User: The target is a bacterial methylated-DNA--[protein]-cysteine S-methyltransferase.

Target sequence: MIYYTGFENKTFGKIFLAKTEKGLCIVTLRQTLENFIQHLQQRFDLEITQNDQQLAPIVQQLNEYFKRRRKEFQIVIDWDCIVSSFDRKVLQKLVHVPFGQRISYQGLAQLVGKPKAARAVGNALGRNPMPIIIPCHRVVRKDGGIGGYSAGIEIKCKLLELESYQSTS

Starting minibinder: NIREFVEALKNMPPSKQIKYSRQIIIYINNEIDKGGASLSSEEREAILEIIEMLMAILQQIKGNPDARDLLEILEDIREDLSEQQ

Advisor: All structures and binding changes here are computed by a model that judges predicted interfaces, and none is measured.

User: What does the binder swap E72→H do? E72, on helix 4, forms a salt bridge with target R127.

Advisor: Predicted binding is weaker, and the starting design remains the template. The variant has no reliable pose, but mostly neutral histidine probably cannot replace the charge pairing.

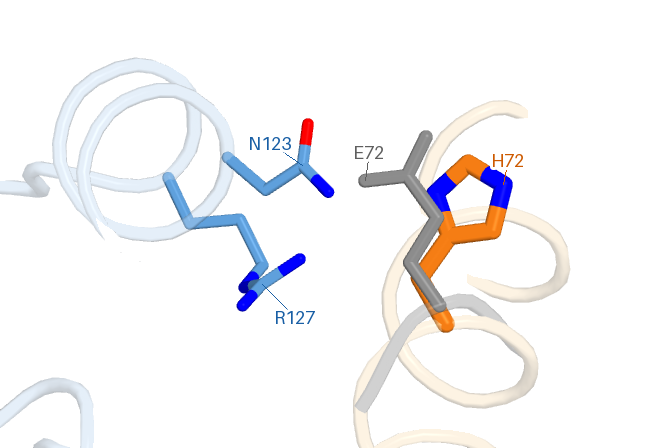
E72→H near target N123 and R127, with the old side chain gray, the new one orange and target residues blue. Dashes in these pictures mark polar contacts in a single prediction; the description keeps to bonds found in a majority of the models.

User: What about I26→K? On helix 2, I26 rests against target V83.

Advisor: Predicted affinity rises, making this the template. Lysine keeps the V83 contact and hydrogen-bonds to the backbone of target D80, so its long stem and polar tip both seem useful. Binder D66 also gains a salt bridge with target R43.

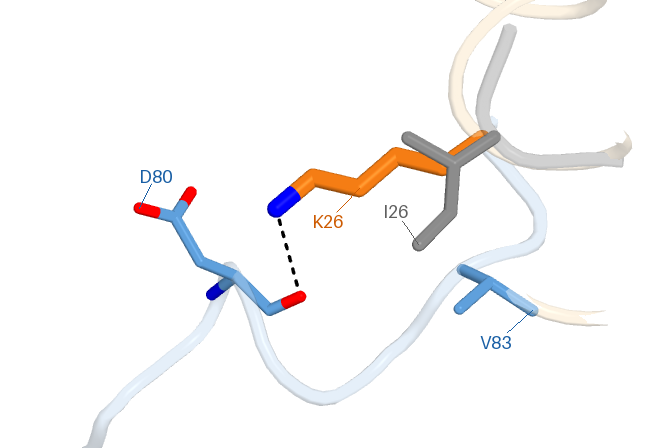
I26→K beside target D80 and V83.

User: And N29→D? N29 hydrogen-bonds to the target's V83 backbone and touches S84 and S85.

Advisor: That is a large predicted gain, and it is carried forward. D29 hydrogen-bonds to both the backbone and side chain of S85, plausibly because a short carboxylate accepts well from both at the start of a target helix. Binder R22 gains a bond to the target's C81 backbone, though binder D80 loses its salt bridge with target K114.

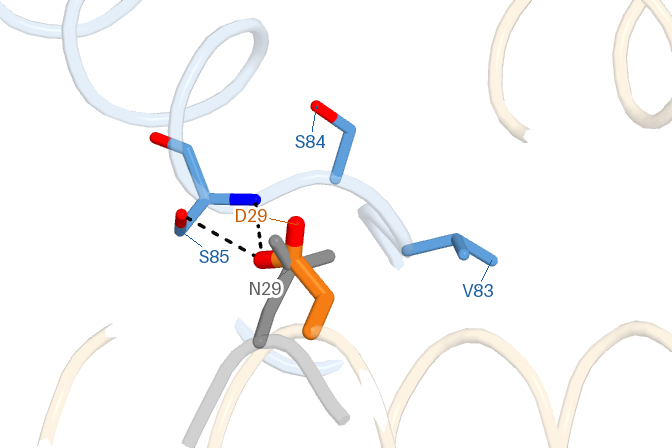
N29→D with target V83, S84 and S85.

User: How do I18→E, R22→I and I73→L fare together? I18 touches target Q42, R22 meets R43, V83 and the C81 backbone, and I73 lies against V83, S84 and R127.

Advisor: Predicted affinity falls sharply, so the template stays. No dependable pose emerges. Isoleucine cannot make R22's side-chain hydrogen bond, but any of the swaps could be responsible.

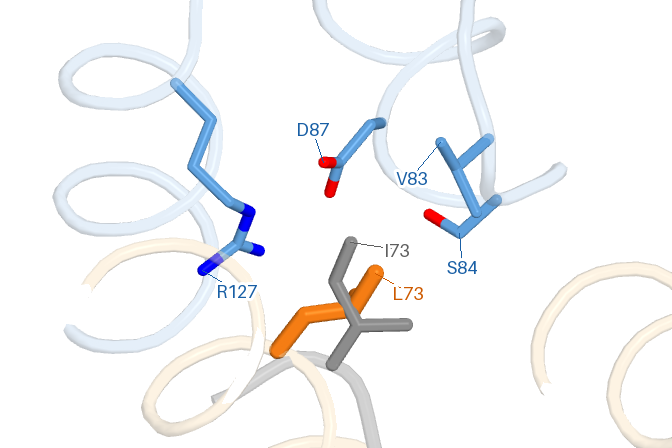
I73→L among target V83, S84, D87 and R127.

User: What about I18→L, R22→D and D69→W? Besides those I18 and R22 contacts, this involves D69, which lies against target R127.

Advisor: The set is predicted to destabilize the complex greatly and is dropped. The pose is uncertain. Aspartate may be too short to replace R22, or tryptophan too bulky beside R127.

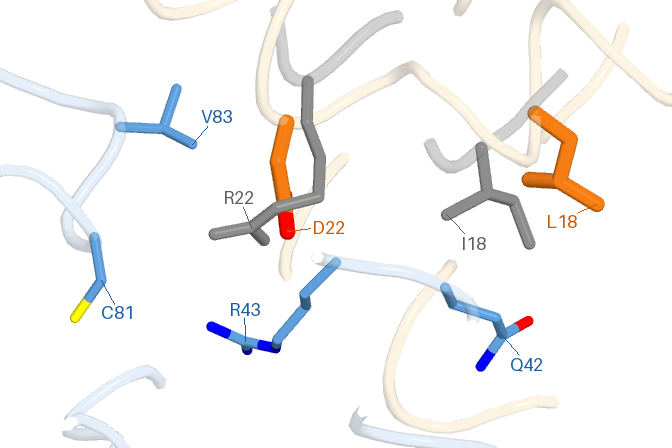
R22→D and I18→L, with the variant overlaid on the earlier pose, near target Q42, R43, C81 and V83.

User: Suppose R22→D comes with D29→Y, changing the residues that bond to target C81 and S85.

Advisor: Predicted binding is much weaker, with no trustworthy pose, and the template holds. Aspartate at 22 might seem a better neighbor for target R43 than arginine, yet every variant replacing R22 so far fares badly. None changes it alone, and here losing D29 could be enough.

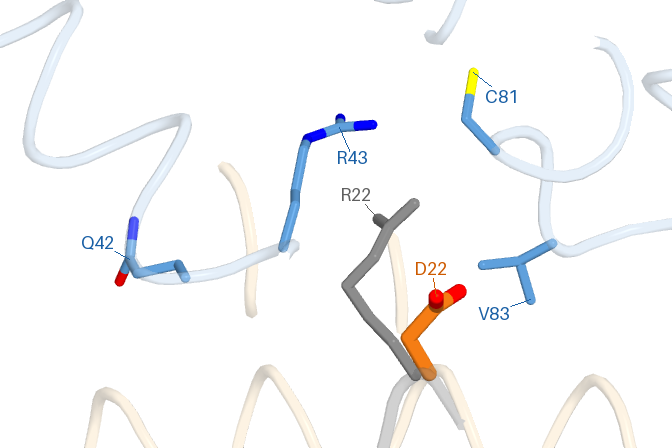
R22→D, with the variant overlaid on the earlier pose, near target Q42, R43, C81 and V83.

User: What happens with D33→F and P65→K? D33 has a salt bridge with target K89, while P65 has no lasting target contact.

Advisor: Predicted affinity is higher, and both enter the template. F33 only grazes target S85, while K65 hydrogen-bonds to the backbone of target G126. That bond may outweigh the lost salt bridge, though neither swap is tested alone.

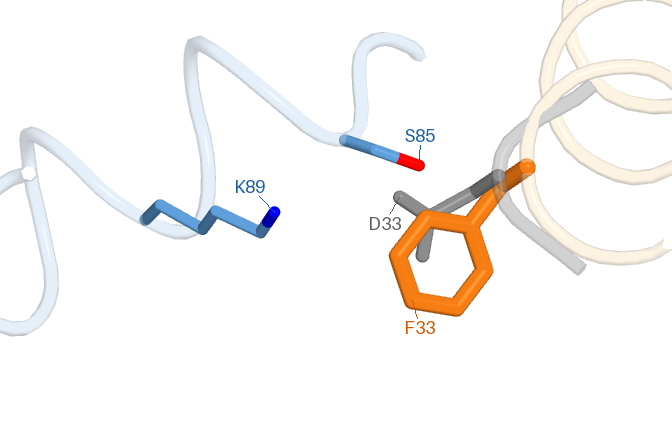
D33→F near target S85 and K89.

User: How about K19→R? K19 touches target Q42, shares a backbone hydrogen bond with it, and forms a salt bridge with D45.

Advisor: Predicted binding is essentially unchanged, so lysine stays. Arginine keeps those contacts and adds a bond to the target's F44 backbone. The positive charge they share may be what matters.

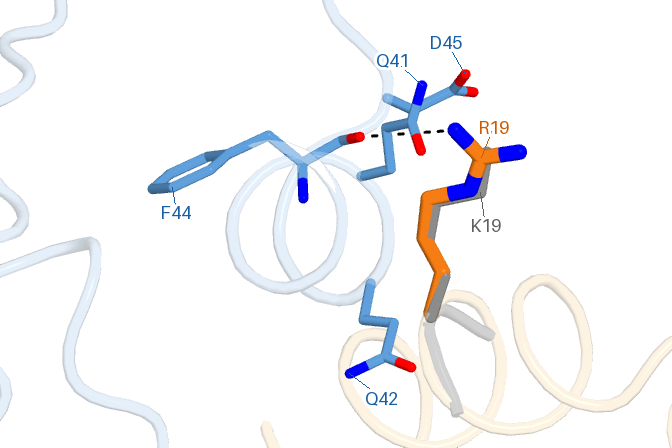
K19→R with target Q41, Q42, F44 and D45.

User: And D29→R? D29 sits against target S84 and holds S85 through two hydrogen bonds.

Advisor: The result is a large predicted loss, and D29 is retained. Arginine reaches target D80 and the I82 backbone, but gives up the S85 bonds and approaches positive R88. Binder K26 also loses its bond to the target's D80 backbone. A long donor apparently cannot replace a compact acceptor here.

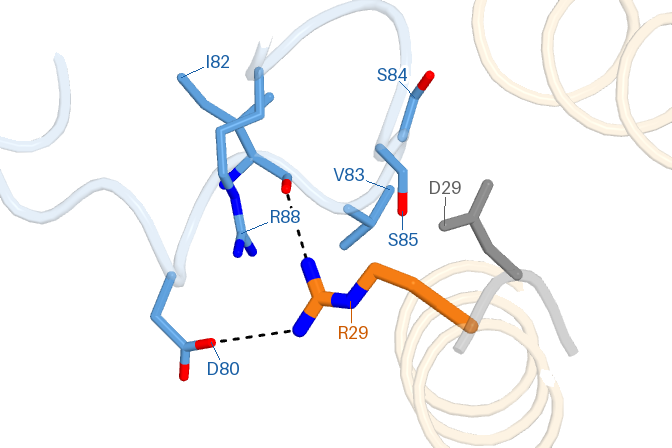
D29→R among target D80, I82, V83, S84, S85 and R88.

User: What do N30→R, D66→N and D76→E do together? N30 has no stable target contact, D66 bonds to target H39 and pairs with R43, and D76 just brushes R127.

Advisor: They are predicted to stabilize the complex, giving a new template. R30 forms a salt bridge with target D80, and N66 hydrogen-bonds to target H39, Q42 and R43. The longer E76 pairs with target R127 and bonds to N123. These links seem to outweigh like charges nearby, target R88 for R30 and target D87 for E76, but the credit cannot be divided.

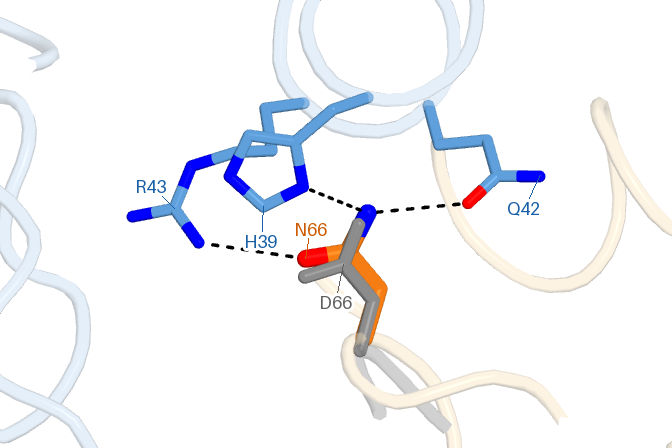
D66→N with target H39, Q42 and R43.

User: What does K19→R do on this template, where K19 touches target Q42 and F44 and pairs with D45?

Advisor: Predicted affinity holds level, and K19 remains. Arginine preserves the salt bridge and adds a bond to the target's Q41 backbone, again suggesting that either positive side chain serves.

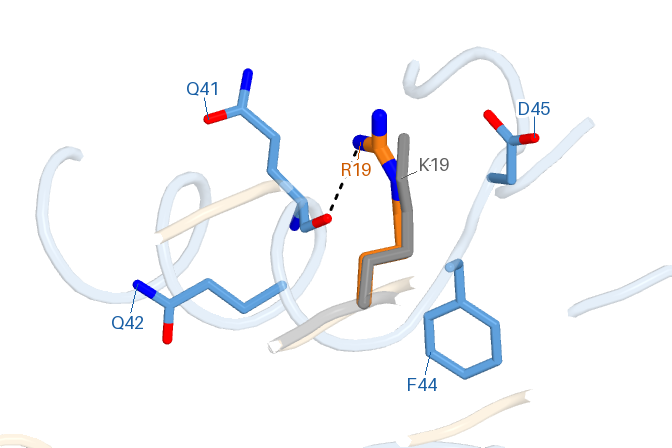
K19→R beside target Q41, Q42, F44 and D45.

User: What about I18→H on its own? I18 leans on target Q42.

Advisor: Predicted affinity is lower, so isoleucine stays. Histidine makes no lasting target contact, binder N64 and N66 lose their hydrogen bonds to Q42, and N66 also loses its bond to target H39. I18 may help hold this polar cluster in position.

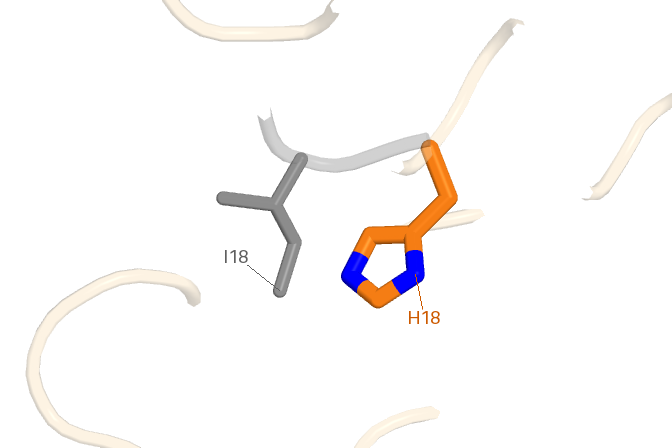
I18→H, with the old binder overlaid on the new pose and no target residue near enough to draw.

User: And S15→N, where the serine only skims target Q42?

Advisor: There is no clear predicted change, and the template stands. Asparagine touches and hydrogen-bonds to Q42, but such a bond may merely replace one with water.

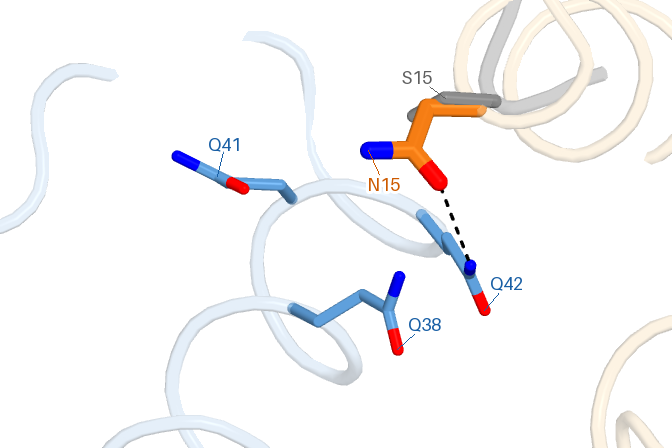
S15→N near target Q38, Q41 and Q42.

User: How does N64→H fare? This loop residue hydrogen-bonds to target Q42.

Advisor: Predicted binding is about the same, and the swap is not adopted. Histidine has only glancing contact with target Q38 and Q42, so the N64 bond looks dispensable.

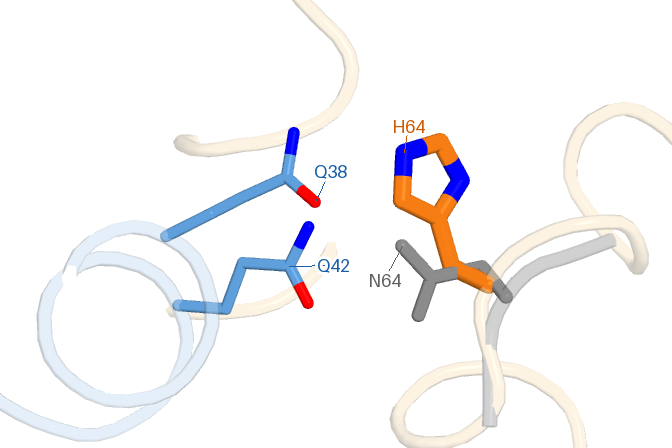
N64→H near target Q38 and Q42.

User: What about K19→P, K26→E and K65→A? K19 pairs with target D45, K26 now pairs with target D80 as well as bonding to its backbone and touching V83, and K65 bonds to the G126 backbone.

Advisor: Predicted affinity drops steeply, and the lysines stay. All those salt bridges and hydrogen bonds vanish, as does binder R30's bridge to target D80. E26 still touches V83 but probably repels that aspartate, and proline may distort helix 2. Their separate effects are unknown.

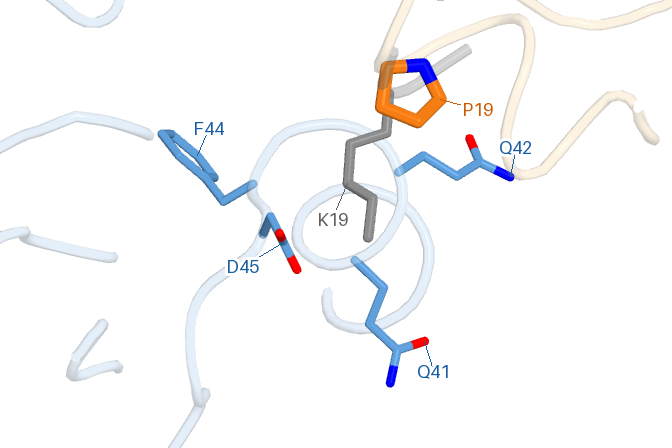
K19→P near target Q41, Q42, F44 and D45.

User: And R3→P? R3, on helix 1, has no persistent target contact.

Advisor: The swap is neutral for predicted binding and is left out. Proline makes no steady contact either, and is probably tolerated this near the start of a helix.

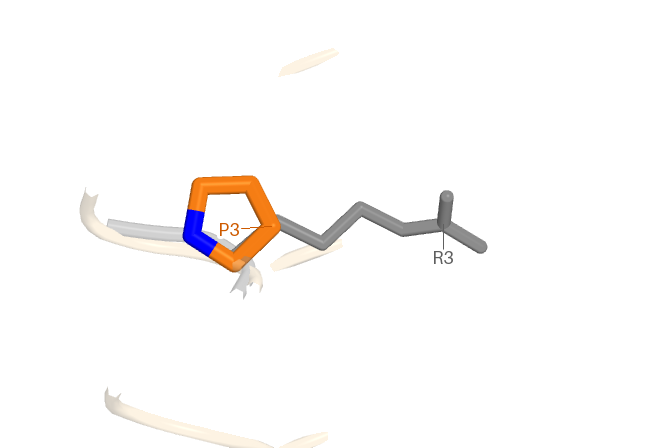
R3→P, with no target residue near enough to draw.

User: What does Q23→K do? Q23 lightly touches target D45.

Advisor: Predicted affinity hardly moves, leaving the template as it is. Lysine forms a salt bridge with D45, perhaps adding little because binder K19 already pairs with it.

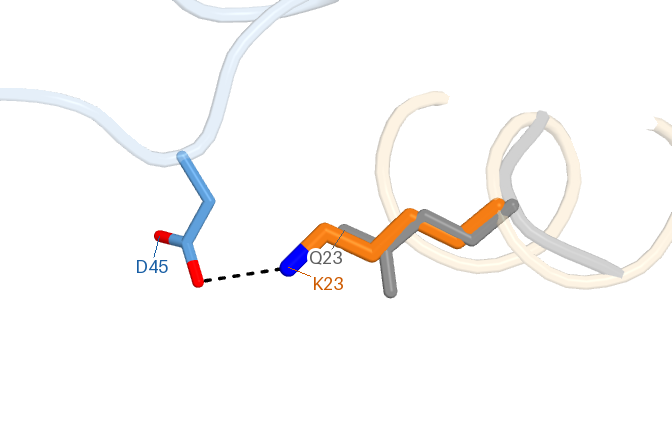
Q23→K beside target D45.

User: Which design is best overall, and what does this target want?

Advisor: The best carries I26→K, N29→D, N30→R, D33→F, P65→K, D66→N and D76→E. Its modelled interface is confident, and its predicted binding is far stronger than the starting design's.

Its sequence: NIREFVEALKNMPPSKQIKYSRQIIKYIDREIFKGGASLSSEEREAILEIIEMLMAILQQIKGNKNARDLLEILEEIREDLSEQQ

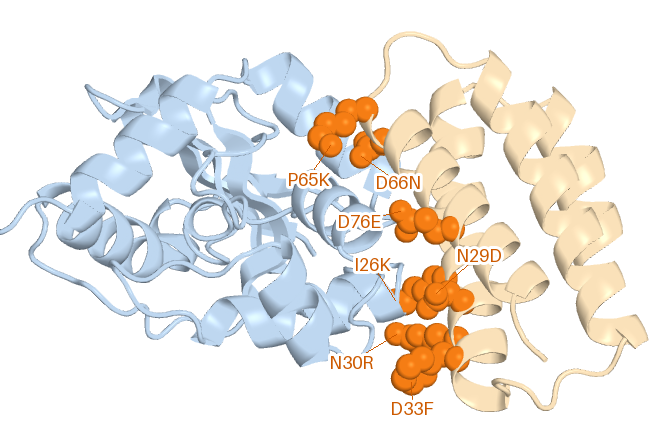
The whole final complex, with the target pale blue, the binder pale orange and side chains that differ from the start as orange spheres.

The predictions favor a binder whose helix 2 follows the target from D80 to S85. The clearest preferences are aspartate at binder position 29, accepting hydrogen bonds from S85, and lysine at 26, lying across V83 to reach D80. Near target Q42 and D45, they favor isoleucine at 18 and either positive side chain at 19. On helix 4, they favor glutamate at 72 facing target R127.

R30, F33, K65, N66 and E76 are supported only in combination, and the case for keeping R22, D69 and I73 also rests on grouped swaps. The predictions argue against arginine at 29, histidine at 18 or 72, and, less certainly, a negative charge at 26 or proline at 19. Extra polar contacts from positions 15, 19 and 23 bring no clear predicted gain.